Target, a DUF6504 domain-containing protein from Actinomycetota: MVTLIEEPVDVSAVFRGGRLRPTAFLWRGRRYDIRRVLGTYRLLKGRYLELHYSVMSDNPEVYELRFSTEGMSWSLVRVHSEG

Starting binder, a nanobody numbered sequentially along its chain: QVQLQESGGGLVQAGGSLRLSCAASGTSSRILAMGWYRQAPGKEREFVAAIYDDGDTDYADSVKGRFTISRDNAKNTVYLQMNSLKPEDTAVYYCAVRTVNRRTGIHGLYWGQGTQVTVSS

Predicted structure:
């Protein structure tokens, strides 16, 4: 099941080897520490790059985060859950 | 669609060991991670351990040094070796498998039926 969220979120991230890697995010008053980035992809939206990260936390769901280079901002795009 | 067969639970005295196994079948999607969560009565399901498609592993702090996760790729089977068991480890242990459909990019999450682990003092 995939649930569309599209909400801004605060994200902790590091640069390692010139790559941006999220490490935690805050969503609706709860902190999610990222155990693993399961996948990434990027999209070009006009002249701006959008970086997508599929991440897991201690919760079993997969959270899809987006970093937009237009606004230098993070959003939670969707949640992938059971099935 | 995905079938998970769990085994290896039971009753053991504190300080003892158990080995859980979970075999996955019935999927053509790519398996990204296999692992376990556990749930004690009246508590939320909590993360225990995971092994990823590159062989990397991850553990909850409460089990580090005592539990070891491994897998047999030929059998799509994951194992959890649980040593130095404590009464606090008493819970139903659920196998979890995460997949991705390469065509759609949709992630799947599949659960076993659970196996009881009881650690007596």

The site spanned strands and loops of the target. At the start, the binder's acidic CDR2 faced the strand residues R35 and R36, while CDR3 and nearby framework residues lay against M56, V62, the P60 loop and the C-terminal stretch from H80 to G83.

All structures and outcomes here were computed, and none was measured in an assay. Each step applied one swap to the incumbent, the best design up to that point, and was compared with it.

## Step 1: H107→Q

The H107→Q swap was predicted to decrease the binder's affinity sharply. H107, in CDR3, had packed against the target's L38, V62 and H80, with its backbone hydrogen-bonded to H80. The variant could not be placed reliably on the target. Glutamine keeps hydrogen-bonding ability but lacks a flat ring, so the ring's fit probably mattered. The starting design remained the incumbent.

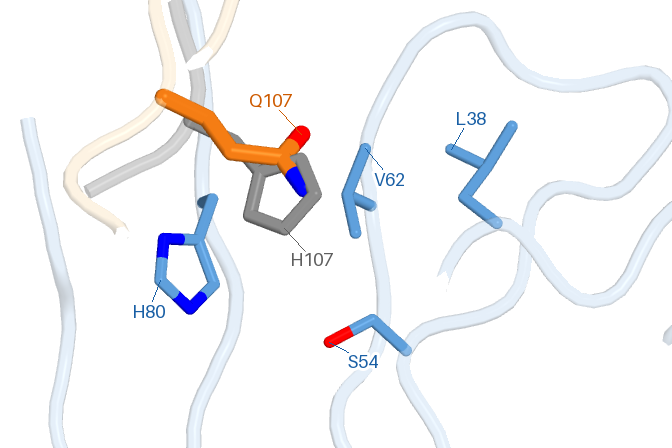
H107→Q laid onto the earlier pose near the target's L38, V62 and H80, with the old side chain gray, the new one orange and target residues blue. Each close-up shows one of several predicted models, with close polar atoms joined by dashes; some don't hold up in repeat predictions, and the text doesn't count them.

## Step 2: L109→I

With L109→I in CDR3, modelled engagement with the target was greatly enhanced. Leucine had rested on the target's P60 and shared a backbone hydrogen bond with G83, whereas isoleucine packed against V62, H80 and S81. The binder's Y37 also gained a hydrogen bond to the backbone of target D58, and H107 reached target S54. Branching closer to the backbone apparently seated the loop better. This variant became the incumbent.

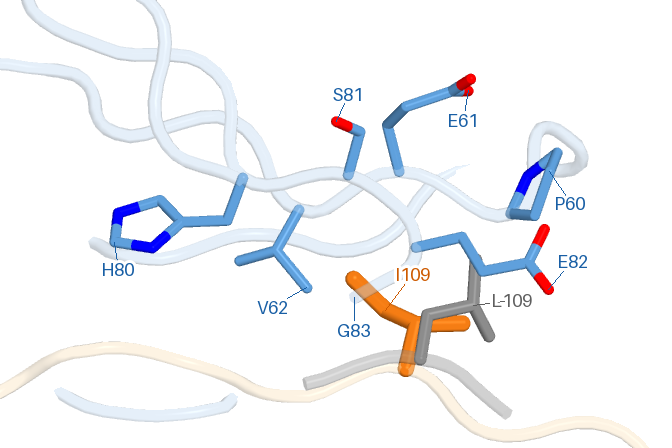
L109→I beside the target's P60, V62, H80, S81 and G83.

## Step 3: Y52→D

The predicted effect of Y52→D on binding was strongly unfavorable. This CDR2 tyrosine had lain against the target's R36 and M56, and without it no dependable pose emerged. Although aspartate complements an arginine's charge, it offers little surface to methionine and probably could not replace the ring's packing. Y52 was kept.

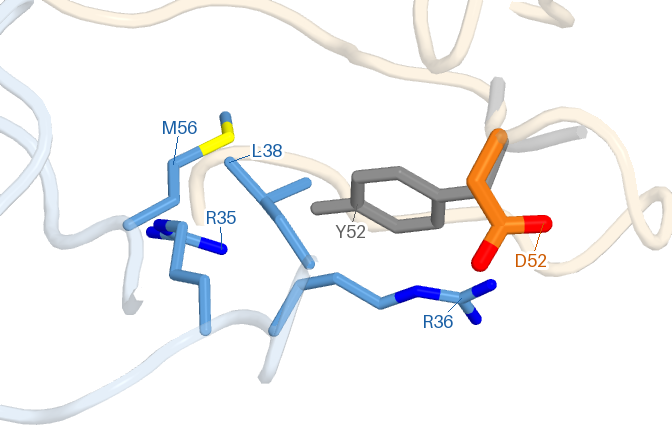
Y52→D laid onto the earlier pose near the target's R36 and M56.

## Step 4: I106→F

The I106→F variant was expected to bind less avidly than the incumbent. In CDR3, isoleucine had packed against the target's V2, but phenylalanine found no lasting contact. The binder's I109 picked up target E61, while Y37 lost its bond to the backbone of target D58. The larger, rigid ring seemed a poorer match for the small valine, and I106 stayed.

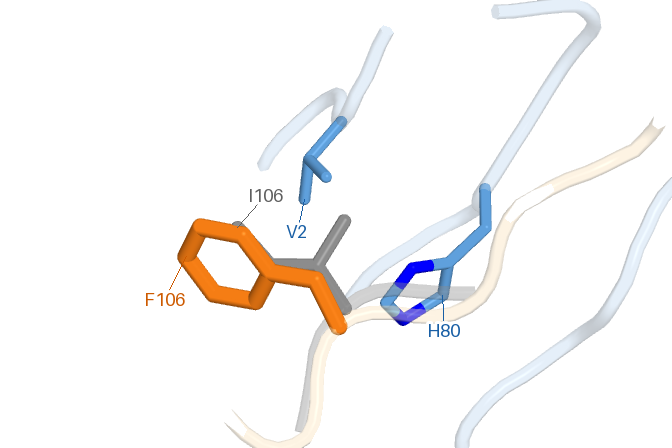
I106→F near the target's V2 and H80.

## Step 5: I109→F

Changing the binder by I109→F lowered its predicted affinity steeply. Isoleucine had fitted against the target's V62, H80 and S81, whereas the variant had no credible placement. Both side chains are hydrophobic, which suggested that the ring's size or shape was at fault. The swap was discarded.

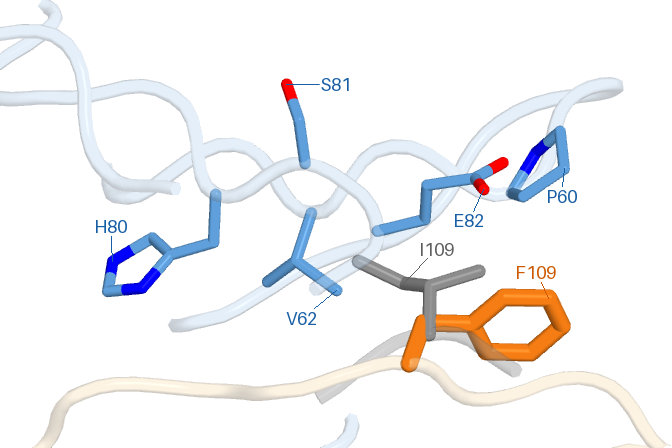
I109→F near the target's V62, H80 and S81.

## Step 6: A50→I

When the binder took on A50→I, its computed engagement was severely impaired. The CDR2 alanine had only grazed the target's M56. Isoleucine packed against it, and H107 gained contact with target L38. However, the binder's D58 lost its packing and salt bridge with target R35, and Y59 lost its backbone bond to that arginine. The added bulk may have pushed this edge of CDR2 away, costing more than it gained. A50 was retained.

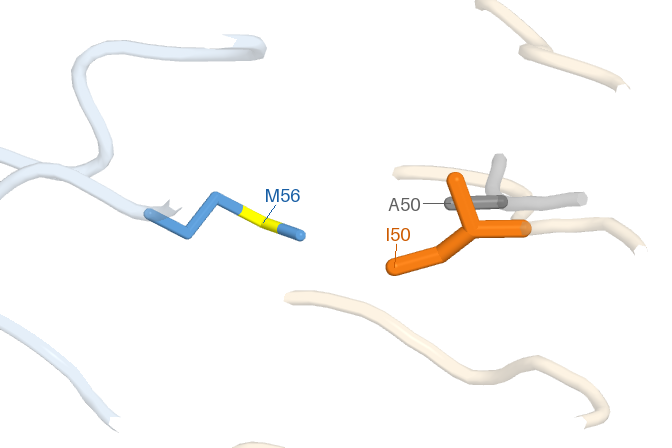
A50→I beside the target's M56.

## Step 7: Y59→V

Y59→V had essentially no predicted effect on binding. The CDR2 tyrosine had hydrogen-bonded to the target's R35 through its backbone, and valine left only a marginal contact there. Neither that bond nor the ring appeared to contribute much. The incumbent was unchanged.

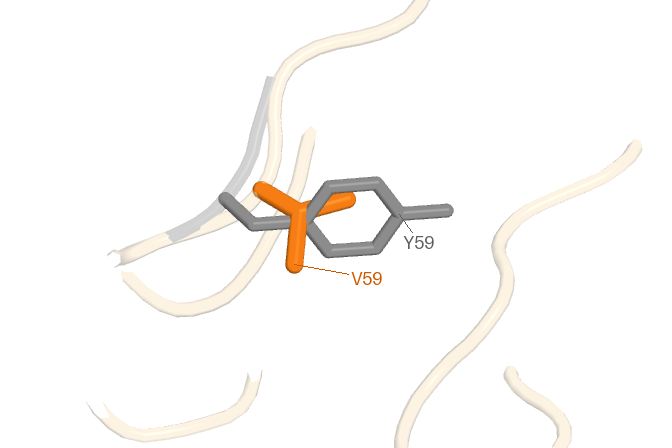
Y59→V, with no target residue close enough to be drawn.

## Step 8: D53→E

The D53→E variant was predicted to bind far less avidly than the incumbent. The CDR2 aspartate had formed a salt bridge with the target's R36, but glutamate held no consistent contact. The binder also lost the Y37 bond to target D58 and the I106 contact with target V2, although I109 reached target E61. Because the charge was conserved, the extra methylene probably misplaced the carboxylate. D53 stayed.

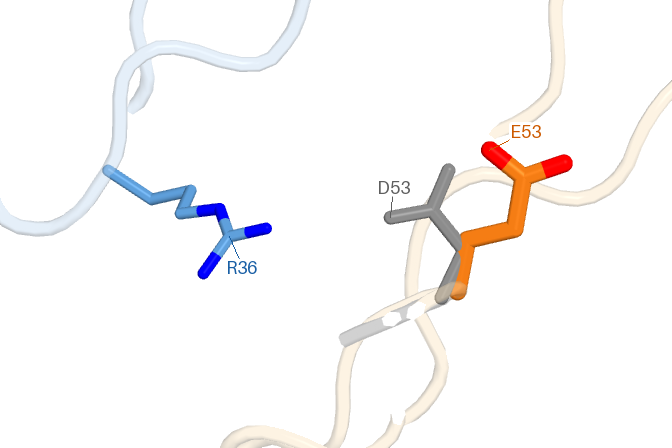
D53→E near the target's R36.

## Step 9: R98→Y

Within CDR3, R98→Y increased the binder's predicted affinity. Arginine had packed on the target's M56 and P60 and hydrogen-bonded to the P60 backbone. Tyrosine gave up P60 and lay across M56 and V62, while the binder's I109 traded target H80 for E61. An aromatic ring plausibly suited this nonpolar patch better than a flexible, charged chain. The new incumbent carried I109 and Y98.

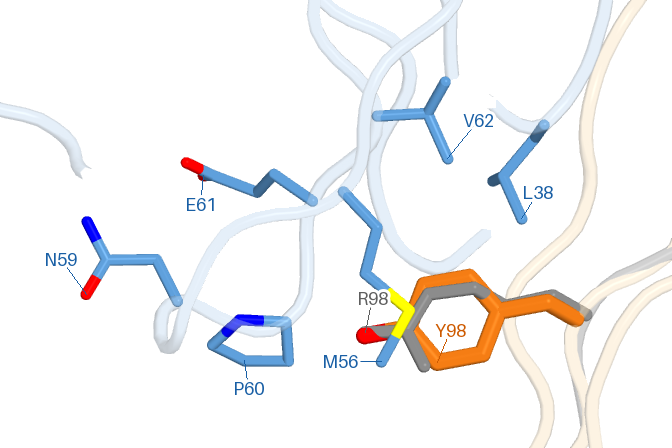
R98→Y among the target's M56, P60 and V62.

## Step 10: Y98→F

With Y98→F, modelled engagement was preserved. Phenylalanine covered the target's M56 and V62 as tyrosine had, and the binder's I109 shifted from target E61 back to H80. Removing the hydroxyl made little difference, which pointed to the ring as the useful part. With no gain, Y98 remained.

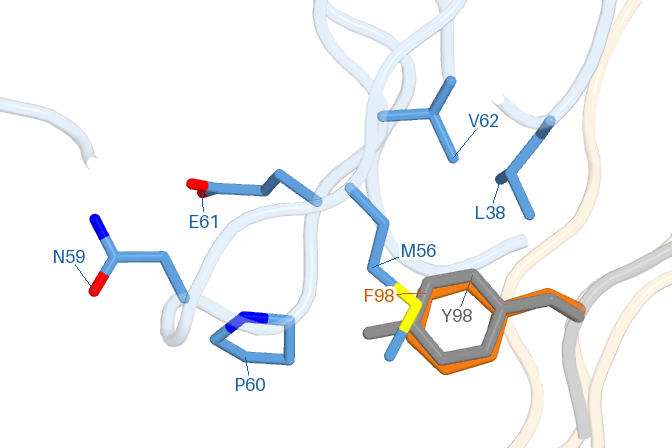
Y98→F beside the target's M56 and V62.

## Step 11: I109→M

The computed effect of I109→M on binding was highly unfavorable. The CDR3 isoleucine had been touching the target's E61, V62 and S81, and the methionine variant settled into no reliable pose. A flexible, unbranched chain probably could not reproduce isoleucine's compact fit. The incumbent stood.

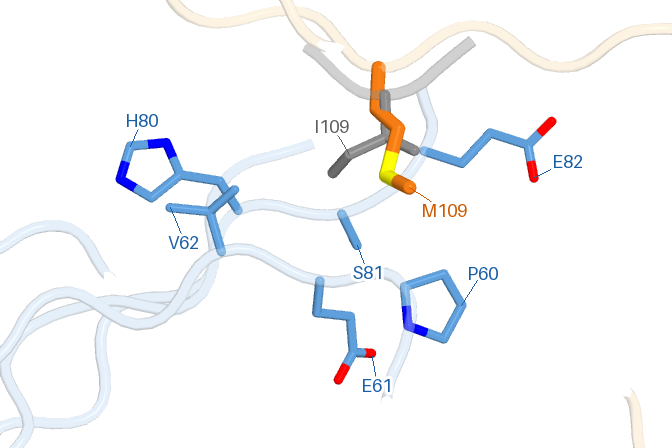
I109→M laid onto the earlier pose near the target's E61, V62 and S81.

## Step 12: I109→L

The I109→L variant, which restored the original residue alongside Y98, was expected to bind much less avidly than the incumbent. Leucine regained the backbone bond with the target's G83 but gave up the packing on E61, V62 and S81, and the binder's I106 lost target V2. New links from binder E44 to target R30 (a salt bridge) and from Y98 to the target's P60 backbone did not compensate. Since the two residues are isomers, shape was the likely cause. I109 was kept.

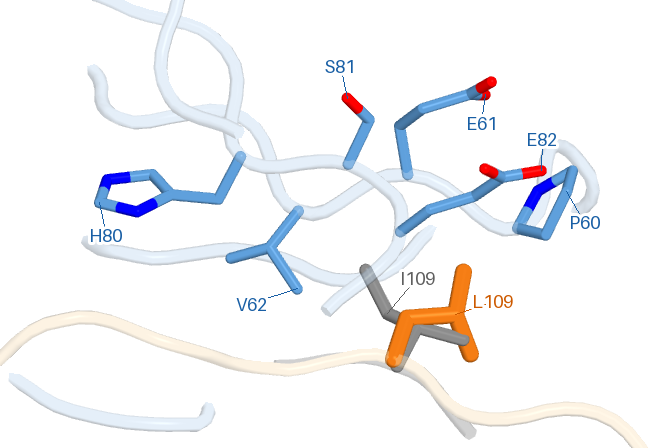
I109→L near the target's E61, V62 and S81.

## Step 13: Y98→D

The Y98→D change decreased the binder's predicted affinity. Where the ring had covered the target's M56 and V62, aspartate merely brushed L38, P60 and V62. The binder's Y37 gained target N59, and A96 and I109 gained P60, but F47 lost M56 and H107 lost its packing and hydrogen bond with S54. A short, charged side chain probably left the nonpolar patch poorly covered. Y98 stayed.

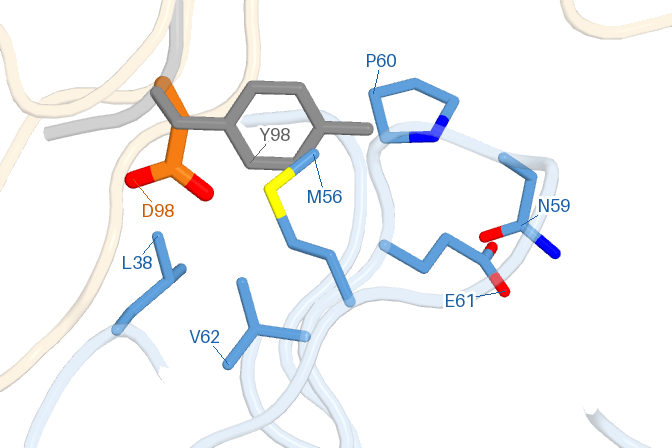
Y98→D near the target's L38, M56, P60 and V62.

## Step 14: D54→I

Once the binder carried D54→I, its predicted engagement was badly impaired. This CDR2 aspartate had been salt-bridged to the target's R36, and the variant yielded no trustworthy pose. Isoleucine cannot pair with a positive charge, so the missing carboxylate was a likely cause, even with the binder's D53 and D56 still present. The swap was dropped.

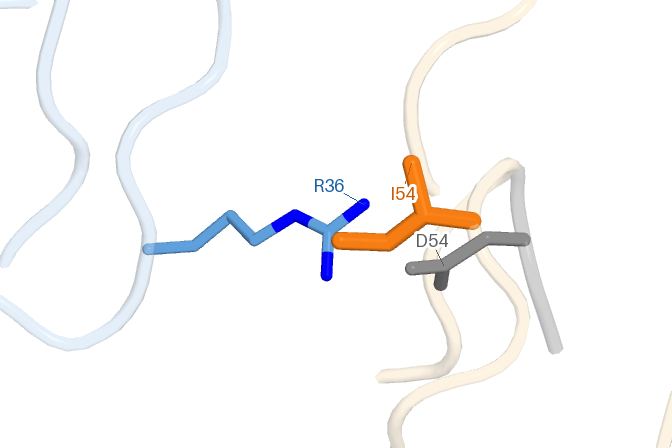
D54→I laid onto the earlier pose near the target's R36.

## Step 15: G105→R

The predicted effect of G105→R on binding was favorable. The CDR3 glycine had scarcely reached the target's H80, whereas arginine packed against Y41. The binder's Y52 also gained target L38, and Y98 added packing and a hydrogen bond to the backbone at target P60. Arginine's long chain and flat, charged tip suit an aromatic face, and may have widened the interface while steadying the loop. R105 joined I109 and Y98 in the incumbent.

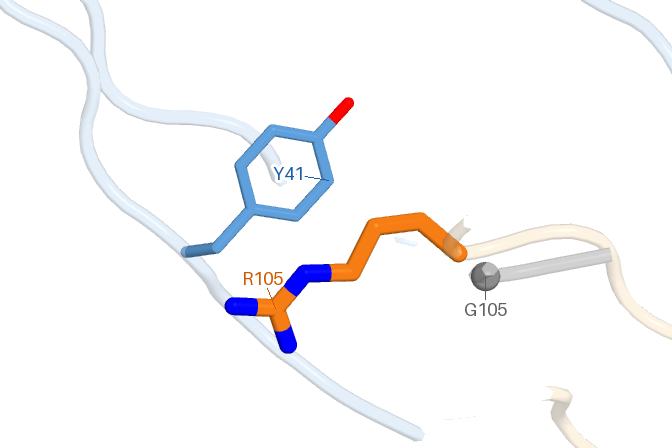
G105→R beside the target's Y41.

## Step 16: Y59→K

The Y59→K variant was expected to bind about as well as the incumbent. Here the CDR2 tyrosine made only glancing contact with the target's R35, and lysine restored the backbone hydrogen bond. As with valine, the presence or absence of that bond made little apparent difference. Y59 was retained.

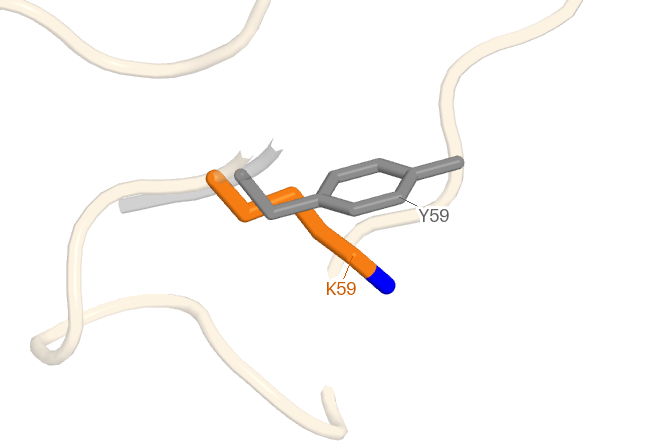
Y59→K, with no target residue near enough to be shown.

## Step 17: D54→P

Within CDR2, D54→P greatly reduced the predicted affinity. The salt bridge to the target's R36 disappeared, and proline made no stable contact. The binder's D53 also lost its bridge to R36, although D56 gained packing there. Proline may have distorted the turn, but the loss it shared with isoleucine was the carboxylate. D54 stayed.

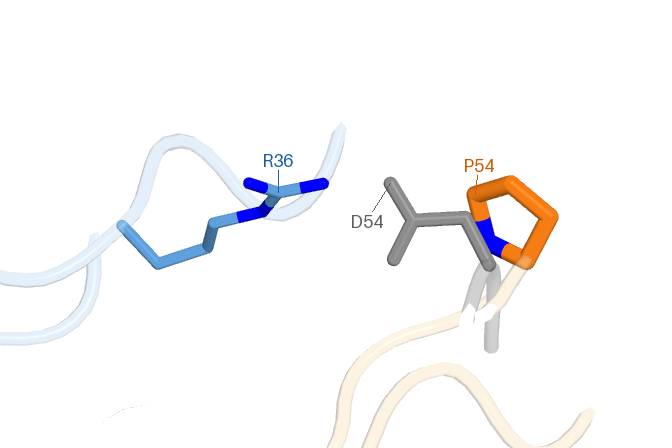
D54→P near the target's R36.

## The resulting design

The best design carried R98→Y/G105→R/L109→I, all in CDR3. It had a confidently modelled interface and was predicted to bind far better than the starting nanobody.

Final sequence: QVQLQESGGGLVQAGGSLRLSCAASGTSSRILAMGWYRQAPGKEREFVAAIYDDGDTDYADSVKGRFTISRDNAKNTVYLQMNSLKPEDTAVYYCAVYTVNRRTRIHGIYWGQGTQVTVSS

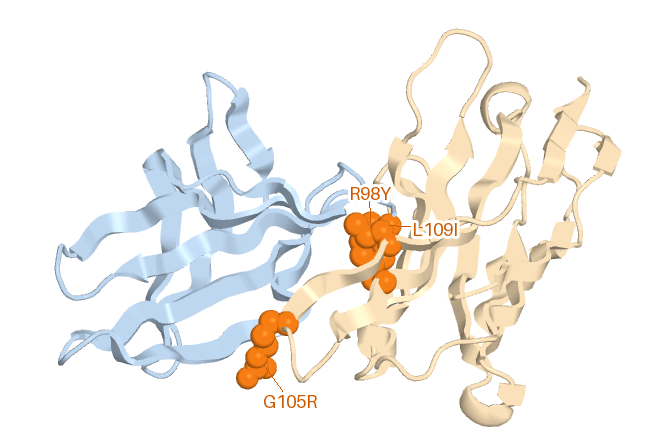
The whole final complex, with the target pale blue, the binder pale orange and the side chains that differ from the start as orange spheres.

## What the target wanted

At the target's basic patch, the predictions favored an acidic CDR2, with D53, D54 and D56 paired with R36 and the binder's D58 with R35. D56 and D58 were never varied. The aromatic Y52 and the small A50 were preferred beside target M56, while binder position 59 accepted tyrosine, valine or lysine.

In CDR3, the predictions favored tyrosine or phenylalanine at 98 over the target's M56 and V62, arginine at 105 against Y41, isoleucine at 106 against V2, and histidine at 107 against S54, V62 and H80. Position 109 called for isoleucine against target V62 and S81, with leucine, methionine and phenylalanine all faring far worse.

The changes to avoid, by these predictions, were lengthening the binder's D53, removing the charge at 54, adding bulk at 50 or 106, and replacing the rings at 52, 98 or 107 with acidic or amide side chains. Even conservative swaps could be costly, so side-chain shape appeared to matter as much as chemical class.